The target is the addiction module toxin RelE from Bifidobacterium eulemuris.

Target sequence: MVEVRFTPEFSADLARLSRWRVDYAREVRDVVADFLATDGCVPDSYGPHVLNKPGGCYNGCVEFHMGDDDVLVLYWRGRGFVRMVRICSHAELSACRFGVEWPRGDSANK

Starting minibinder sequence: SKEETAERVTSFVLMFILQPPSFEIFLALADFMEELAKYASDPKIAYKLLKKAFKENGLEVPKELKDFFKEVIQ

Folding the sequences together gives this model.
Amino acid sequence: MVEVRFTPEFSADLARLSRWRVDYAREVRDVVADFLATDGCVPDSYGPHVLNKPGGCYNGCVEFHMGDDDVLVLYWRGRGFVRMVRICSHAELSACRFGVEWPRGDSANK
Amino acid sequence: SKEETAERVTSFVLMFILQPPSFEIFLALADFMEELAKYASDPKIAYKLLKKAFKENGLEVPKELKDFFKEVIQ
């Protein structure tokens, strides 16, 4: 129904997430298939909102999160498609720096 | 553009790997998915990495992926 596109950065983010928490990586796959590919958006329980912080990276993307843990998923809503952009922590998004491994200490316990 | 090529390659590969019955393949190929981010704009390199990753994991590259890369590479 809705075309889904994936950036190379999203692919790498999903891989690093899967090494830390495979359950979150599986849930991201399910959200894409069950909601983004069908409806082009996610349920309110994921807390979606549009990024618009002055000076921020990825402004215009929709951010949603996994439960109470610090796992943010970013997508862009286009006309007739969604683009999966990144999966990251709040610290990474604020700094606009994205590592090779999942930033463990803070996100694992929040 | 190189960005468009990278997105096309990544999107096509993930279309097959993220299908619900295939997620275990994604987990087995996590290193390839990370390398893909570095080289997805060069389909020749991406295809070499894909073939290596599938072979190392005892997997056969699907015909659809083979056909896609052959078309993109010419």

All structures here were computer models of the target with the binder, and every binding outcome was predicted from them, not measured.

## Mutant 1: Met33Tyr

Met33Tyr, in the binder's second helix, was predicted to bind more weakly than the starting design, which remained the reference. Tyrosine kept methionine's backbone hydrogen bond with target Ser11 and added no contact of its own. The first helix gained packing on target Arg5 and Phe6, but the second lost packing on target Ala15 and Ala25 and its Glu24 salt bridge to target Arg26. The ring may have shifted the binder at the second helix's expense.

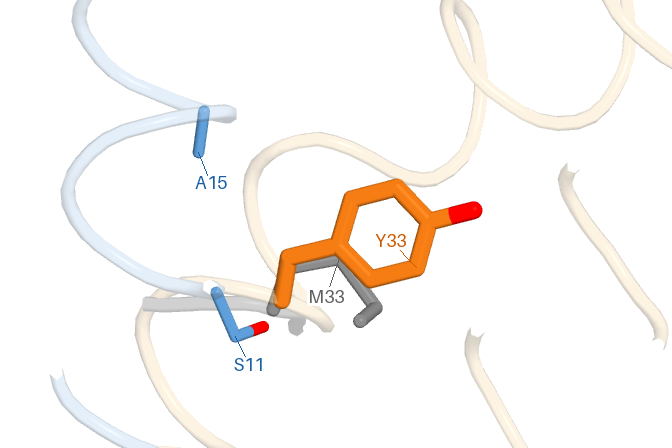
Met33Tyr near target Ser11 and Ala15, with the old side chain in gray, the new one in orange and target residues in blue. In every panel, a dashed line is a polar contact in that particular model; the text follows the consensus of the predictions, so the two can differ.

## Mutant 2: Leu14Phe

The first-helix mutation Leu14Phe also gave weaker predicted binding and was dropped. The leucine had rested against target Phe6 and Ser11. Phenylalanine kept both and reached target Phe10 and Leu14, while binder Leu18 lost touch with target Leu14. The site probably suited leucine's size, so that a ring gained contact only by displacing a neighbor.

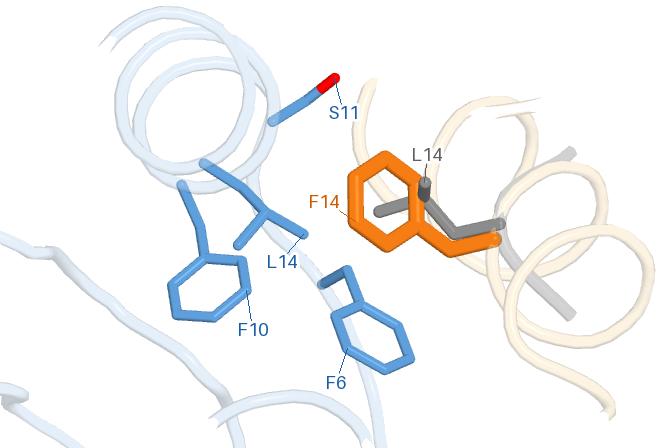
Leu14Phe with target Phe6, Phe10, Ser11 and Leu14.

## Mutant 3: Leu14Asp

With Leu14Asp, the binder was predicted to bind much more weakly than the reference. Leucine's packing on target Phe6 and Ser11 gave way to a model too uncertain to read. Burying a carboxylate beside an aromatic ring is costly, and the two mutants together suggested a need for a medium-sized hydrophobic side chain here.

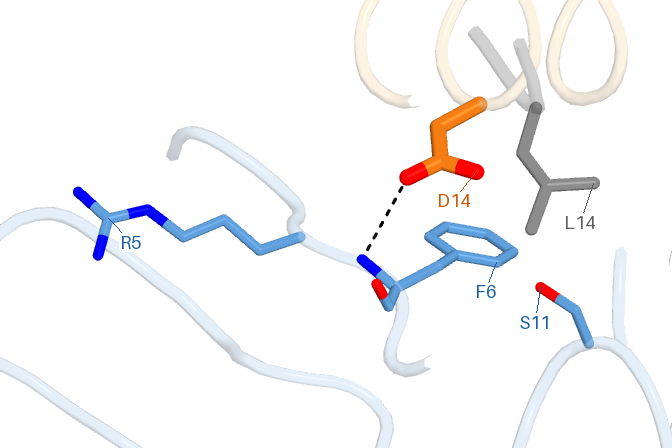
Leu14Asp with target Arg5, Phe6 and Ser11.

## Mutant 4: Leu18Asn

Leu18Asn, a turn further along the first helix, was likewise predicted to bind far more weakly. The leucine had lain against target Phe6, Leu14 and Arg29, whereas the mutant could not be placed reliably. Asparagine is close to leucine in size, so its polar amide was the likely problem on this largely hydrophobic patch.

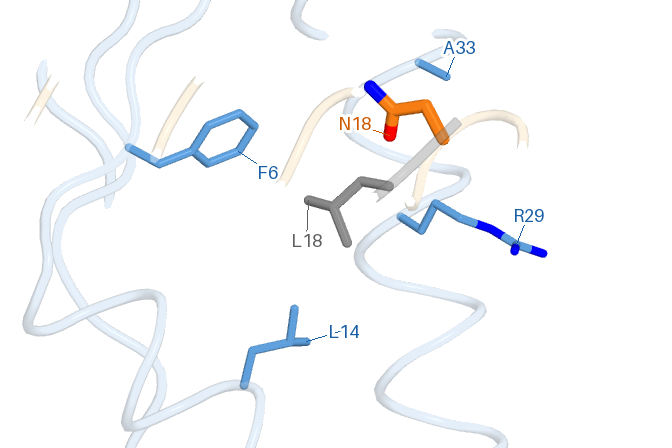
Leu18Asn with target Phe6, Leu14, Arg29 and Ala33.

## Mutant 5: Phe23Glu

Phe23Glu, early in the second helix, was predicted to bind much more tightly and became the reference. Phenylalanine had leaned on target Ala25, Arg26 and Arg29. Glutamate packed against Arg26 and formed a salt bridge with it, which plausibly suited this basic surface better.

The surrounding contacts rearranged too. Binder Phe26 moved from target Leu14 and Ala15 to Ala25 and Arg26, binder Met33 reached target Leu14, and binder Ala6 eased away from target Pro8.

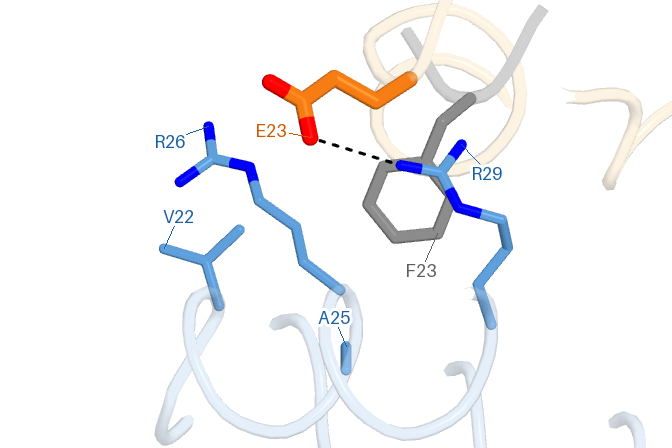
Phe23Glu with target Val22, Ala25, Arg26 and Arg29.

## Mutant 6: Met33Tyr

On the Glu23 reference, Met33Tyr was predicted to bind much more weakly and was set aside. Both side chains packed on target Leu14 and Ala15, and the backbone bond to target Ser11 persisted. Elsewhere, binder Phe26 traded target Arg26 for Leu14, and binder Ala30 came off target Ala15, while the first helix gained contacts with target Val4 and Arg29. These exchanges did not clearly explain so large a drop.

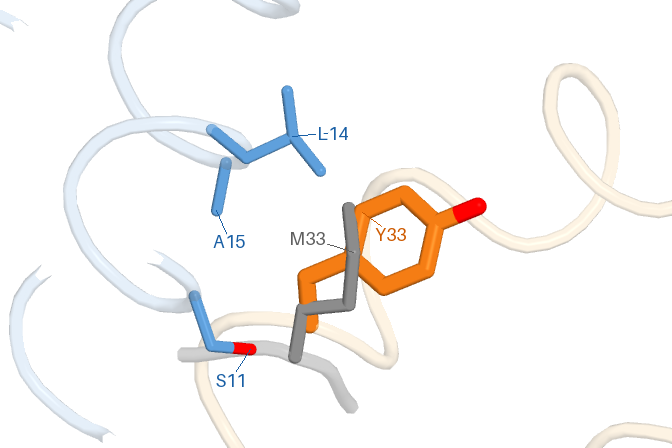
Met33Tyr with target Ser11, Leu14 and Ala15.

## Mutant 7: Ala6Tyr

Predicted binding was far weaker for Ala6Tyr, near the start of the first helix. Alanine had only grazed target Pro8, and the tyrosine mutant had no dependable modeled position. So light a contact may have concealed a lack of room for anything large.

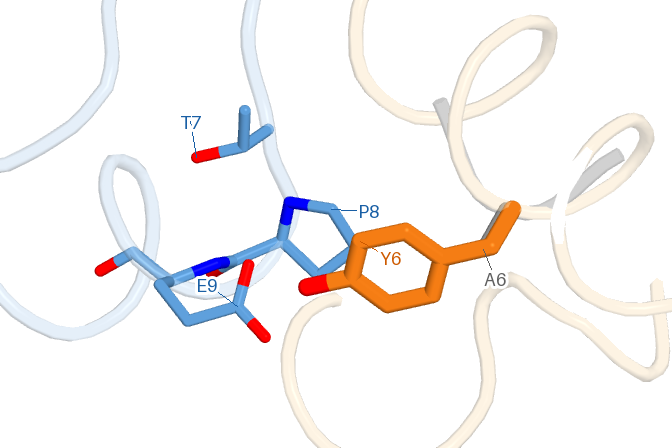
Ala6Tyr, with the mutant laid onto the reference's pose, near target Thr7, Pro8 and Glu9.

## Mutant 8: Leu18Tyr

Leu18Tyr was predicted to bind more weakly than the reference. Tyrosine retained leucine's packing on target Phe6 and Arg29 and added target Leu14, while binder Ala30 picked up target Arg19. The added contacts did not account for the decline. A rigid ring with a polar tip may have fitted the patch less comfortably than leucine.

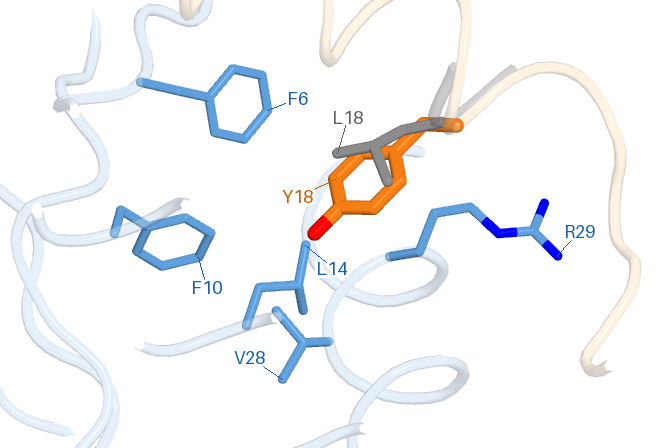
Leu18Tyr with target Phe6, Phe10, Leu14, Val28 and Arg29.

## Mutant 9: Glu23Asp + Phe26Tyr

Glu23Asp + Phe26Tyr, both in the second helix, left predicted binding about the same, and the reference was kept. The shorter acid preserved the salt bridge to target Arg26, although its packing moved to target Val22. Tyr26 covered target Ala25, Arg26 and Arg29 as phenylalanine had, and also touched Val22. Keeping an acid and a ring apparently sufficed, though opposing effects could have canceled.

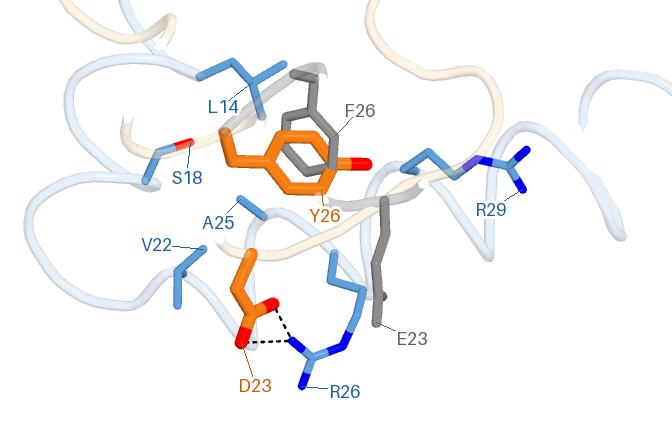
Glu23Asp + Phe26Tyr with target Leu14, Ser18, Val22, Ala25, Arg26 and Arg29.

## Mutant 10: Pro20Asn

Pro20Asn, at the end of the first helix, was predicted to bind more tightly and was carried forward with Glu23 as the new reference. Proline had made only glancing contact with target Arg29, whereas Asn20 formed a backbone hydrogen bond with it. Binder Ala30 also gained packing on target Arg19. Since the new bond used the main chain, the benefit may have come from releasing proline's constraint more than from asparagine's side chain.

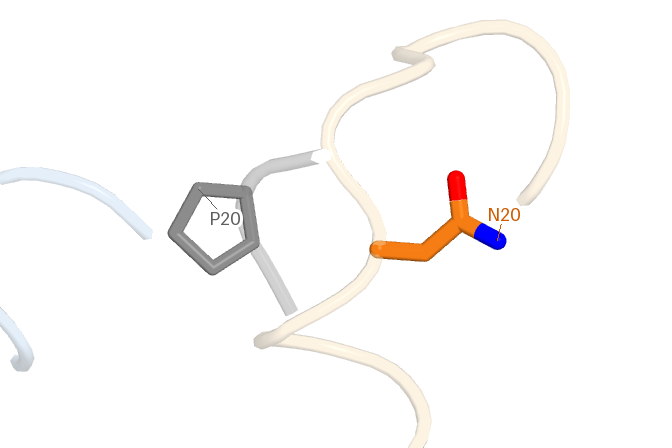
Pro20Asn, with the old binder laid onto the new pose and no target residue near enough to be drawn.

## Mutant 11: Ala6Phe

The Ala6Phe mutant was predicted to bind much more weakly than the new reference. The ring packed on target Pro8, which alanine had scarcely reached. Farther away, binder Pro21 lost its backbone bond to target Arg29, and binder Phe26 left target Arg26 and Arg29. New contacts with target Leu14 and Val32 evidently did not compensate. With both aromatics faring badly at position 6, bulk seemed a likelier cause than tyrosine's hydroxyl.

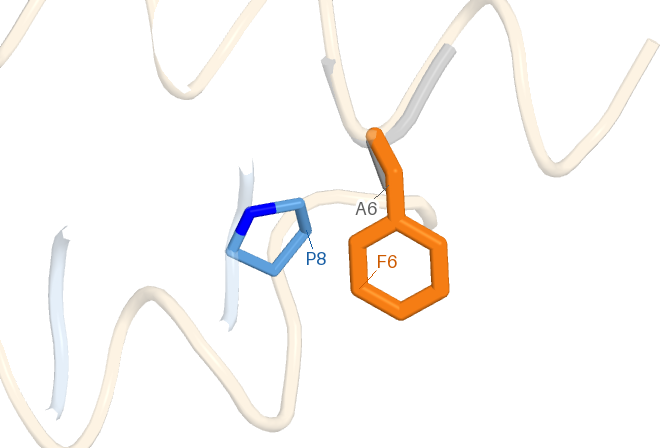
Ala6Phe with target Pro8.

## Mutant 12: Glu34Gln + Leu36Tyr

Combining Glu34Gln + Leu36Tyr in the second helix gave far weaker predicted binding. Glutamine reduced the salt bridge with target Arg19 to a hydrogen bond. Position 36 stayed peripheral, brushing target Pro8 instead of Ser11. Binder Asn20 and Pro21 lost their backbone bonds to target Arg29, and binder Ser11 came off target Arg5, although binder Leu14 reached target Phe10. The effect could not be assigned to either mutation alone.

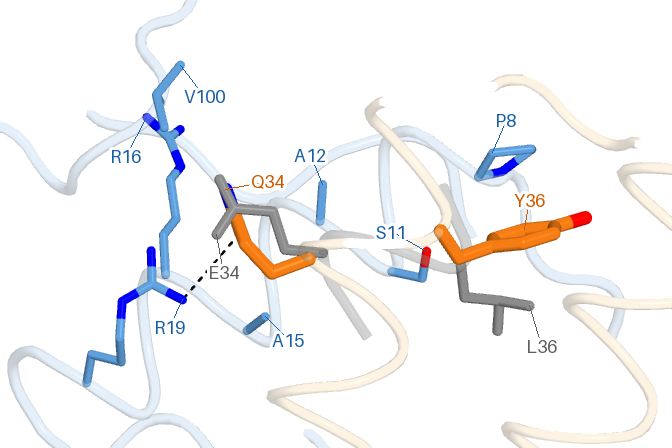
Glu34Gln + Leu36Tyr with target Pro8, Ser11, Ala12, Ala15, Arg16, Arg19 and Val100.

## Mutant 13: Leu18Phe

Leu18Phe was predicted to bind more weakly, so leucine stayed. Phenylalanine held the contacts with target Phe6 and Arg29 and extended to target Leu14 and Val32. As with tyrosine, touching more of the target brought no benefit. Across the replacements tried here, the site seemed to need hydrophobic character above all, and to prefer an aliphatic shape to a ring.

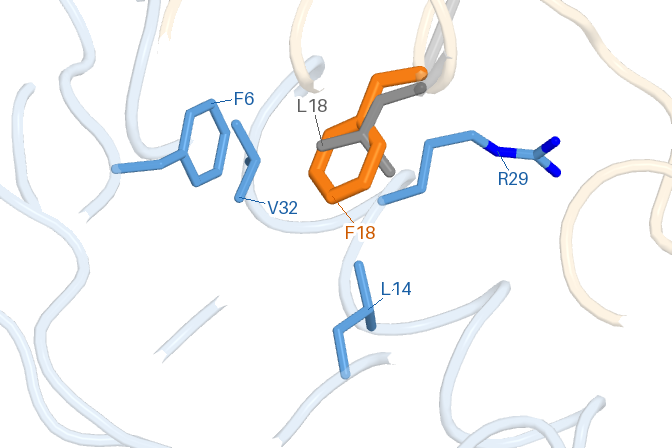
Leu18Phe with target Phe6, Leu14, Arg29 and Val32.

## Mutant 14: Ser11Asn

For Ser11Asn, in the first helix, the prediction was much weaker binding. Like serine, asparagine packed on target Arg5 and hydrogen-bonded to the backbone of target Phe6. The losses lay elsewhere: binder Glu7 no longer packed on target Arg83, nor binder Thr10 on target Thr7, and binder Asn20 lost its bond to target Arg29. Making the same hydrogen bond with a longer side chain may have pushed the helix away from the target's strand.

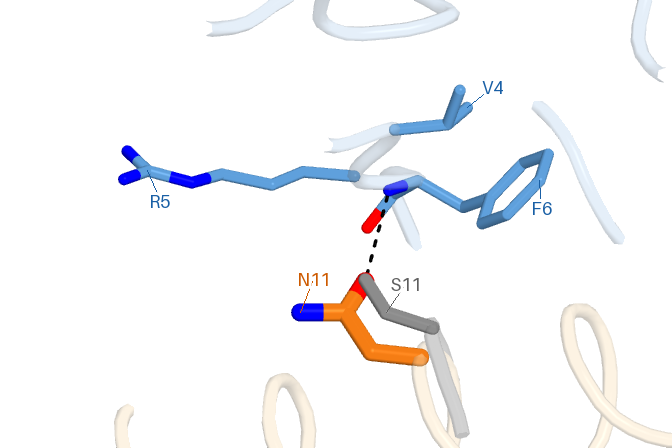
Ser11Asn with target Val4, Arg5 and Phe6.

## Mutant 15: Pro21Leu + Met33Tyr

Pro21Leu + Met33Tyr was predicted to bind more tightly and replaced the reference. In the loop between the helices, Leu21 gave up proline's backbone bond to target Arg29 and only skimmed that residue. Tyr33 matched methionine's contacts with target Ser11, Leu14 and Ala15. Binder Leu18 shifted from target Phe6 onto Val32 and Ala33. Binder Asn20 lost its Arg29 bond, binder Glu7 left target Arg5, and binder Glu23 drew near the like-charged target Asp30.

These contacts offered no clear explanation. Met33Tyr alone had been unfavorable on earlier references, so a loop freed of its prolines may have helped accommodate the ring. Pro21Leu was never tested alone, however, and the gain belonged to the pair.

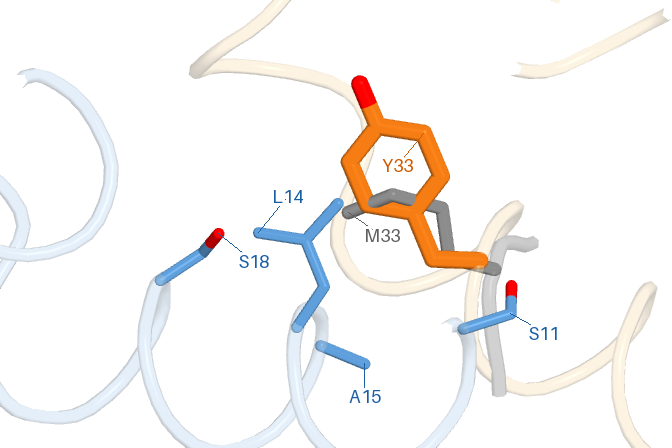
The Met33Tyr mutation with target Ser11, Leu14, Ala15 and Ser18.

## Mutant 16: Glu34Lys

Glu34Lys was predicted to bind about as tightly as the reference and was not adopted. Lysine lost the salt bridge to target Arg19 and made only faint contact with target Ser11 and Ala15, while binder Ala30 lost its packing on target Ala15 and Arg19. The bridge thus looked dispensable, perhaps because binder Asp31 also paired with Arg19 in the reference. This cast some suspicion on Leu36Tyr in mutant 12, although the background differed.

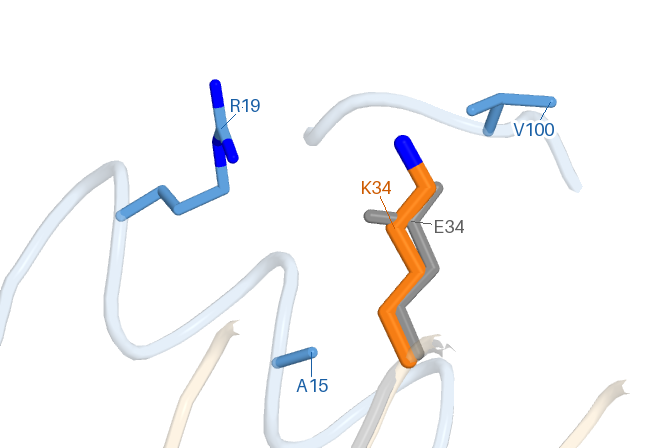
Glu34Lys with target Ala15, Arg19 and Val100.

## The resulting design

The best design was mutant 15, carrying Pro20Asn + Pro21Leu + Phe23Glu + Met33Tyr. It was predicted to bind much more tightly than the starting design, with a confidently modeled interface.

Final sequence: SKEETAERVTSFVLMFILQNLSEEIFLALADFYEELAKYASDPKIAYKLLKKAFKENGLEVPKELKDFFKEVIQ

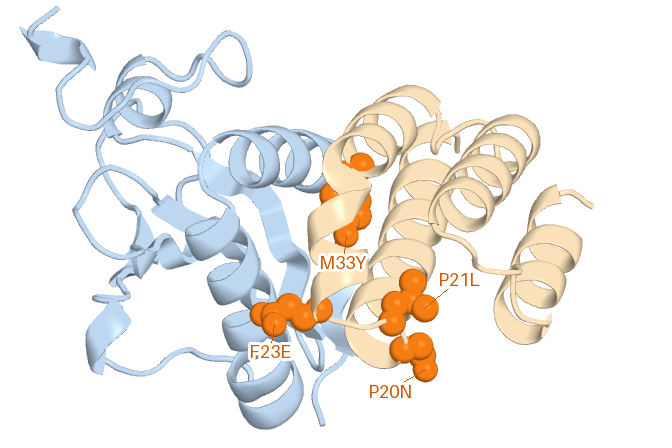
The final complex, with the target in pale blue, the binder in pale orange and the side chains that differ from the start as orange spheres.

## What the predictions favored

The binder's first helix lay along the target's Val4 to Thr7 stretch and reached Arg29, Val32 and Ala33. Here the predictions favored close fit, with a small residue at binder position 6, serine at 11 to bond with the backbone of target Phe6, and leucines at 14 and 18. They disfavored aromatic rings at 6, 14 and 18, even when these added contacts, as well as the longer asparagine at 11 and polar replacements for either leucine. Binder Glu7, paired with target Arg83, and the packing residues Thr10 and Met15 also contributed contacts but were never varied.

On the second helix, the predictions favored an acid at 23 facing target Arg26, the mutation behind the largest single gain. Binder Phe26, Leu27, Ala30, Tyr33 and Ala37 covered the target's helical surface from Pro8 to Arg29, although only 26 and 33 were varied. Binder Asp31 and Glu34 both met target Arg19, but the charge at 34 appeared optional.

Between the helices, the predictions favored asparagine over proline at 20. They favored tyrosine at 33 only in a design that also had Asn20 and Leu21, and disfavored it while both prolines remained.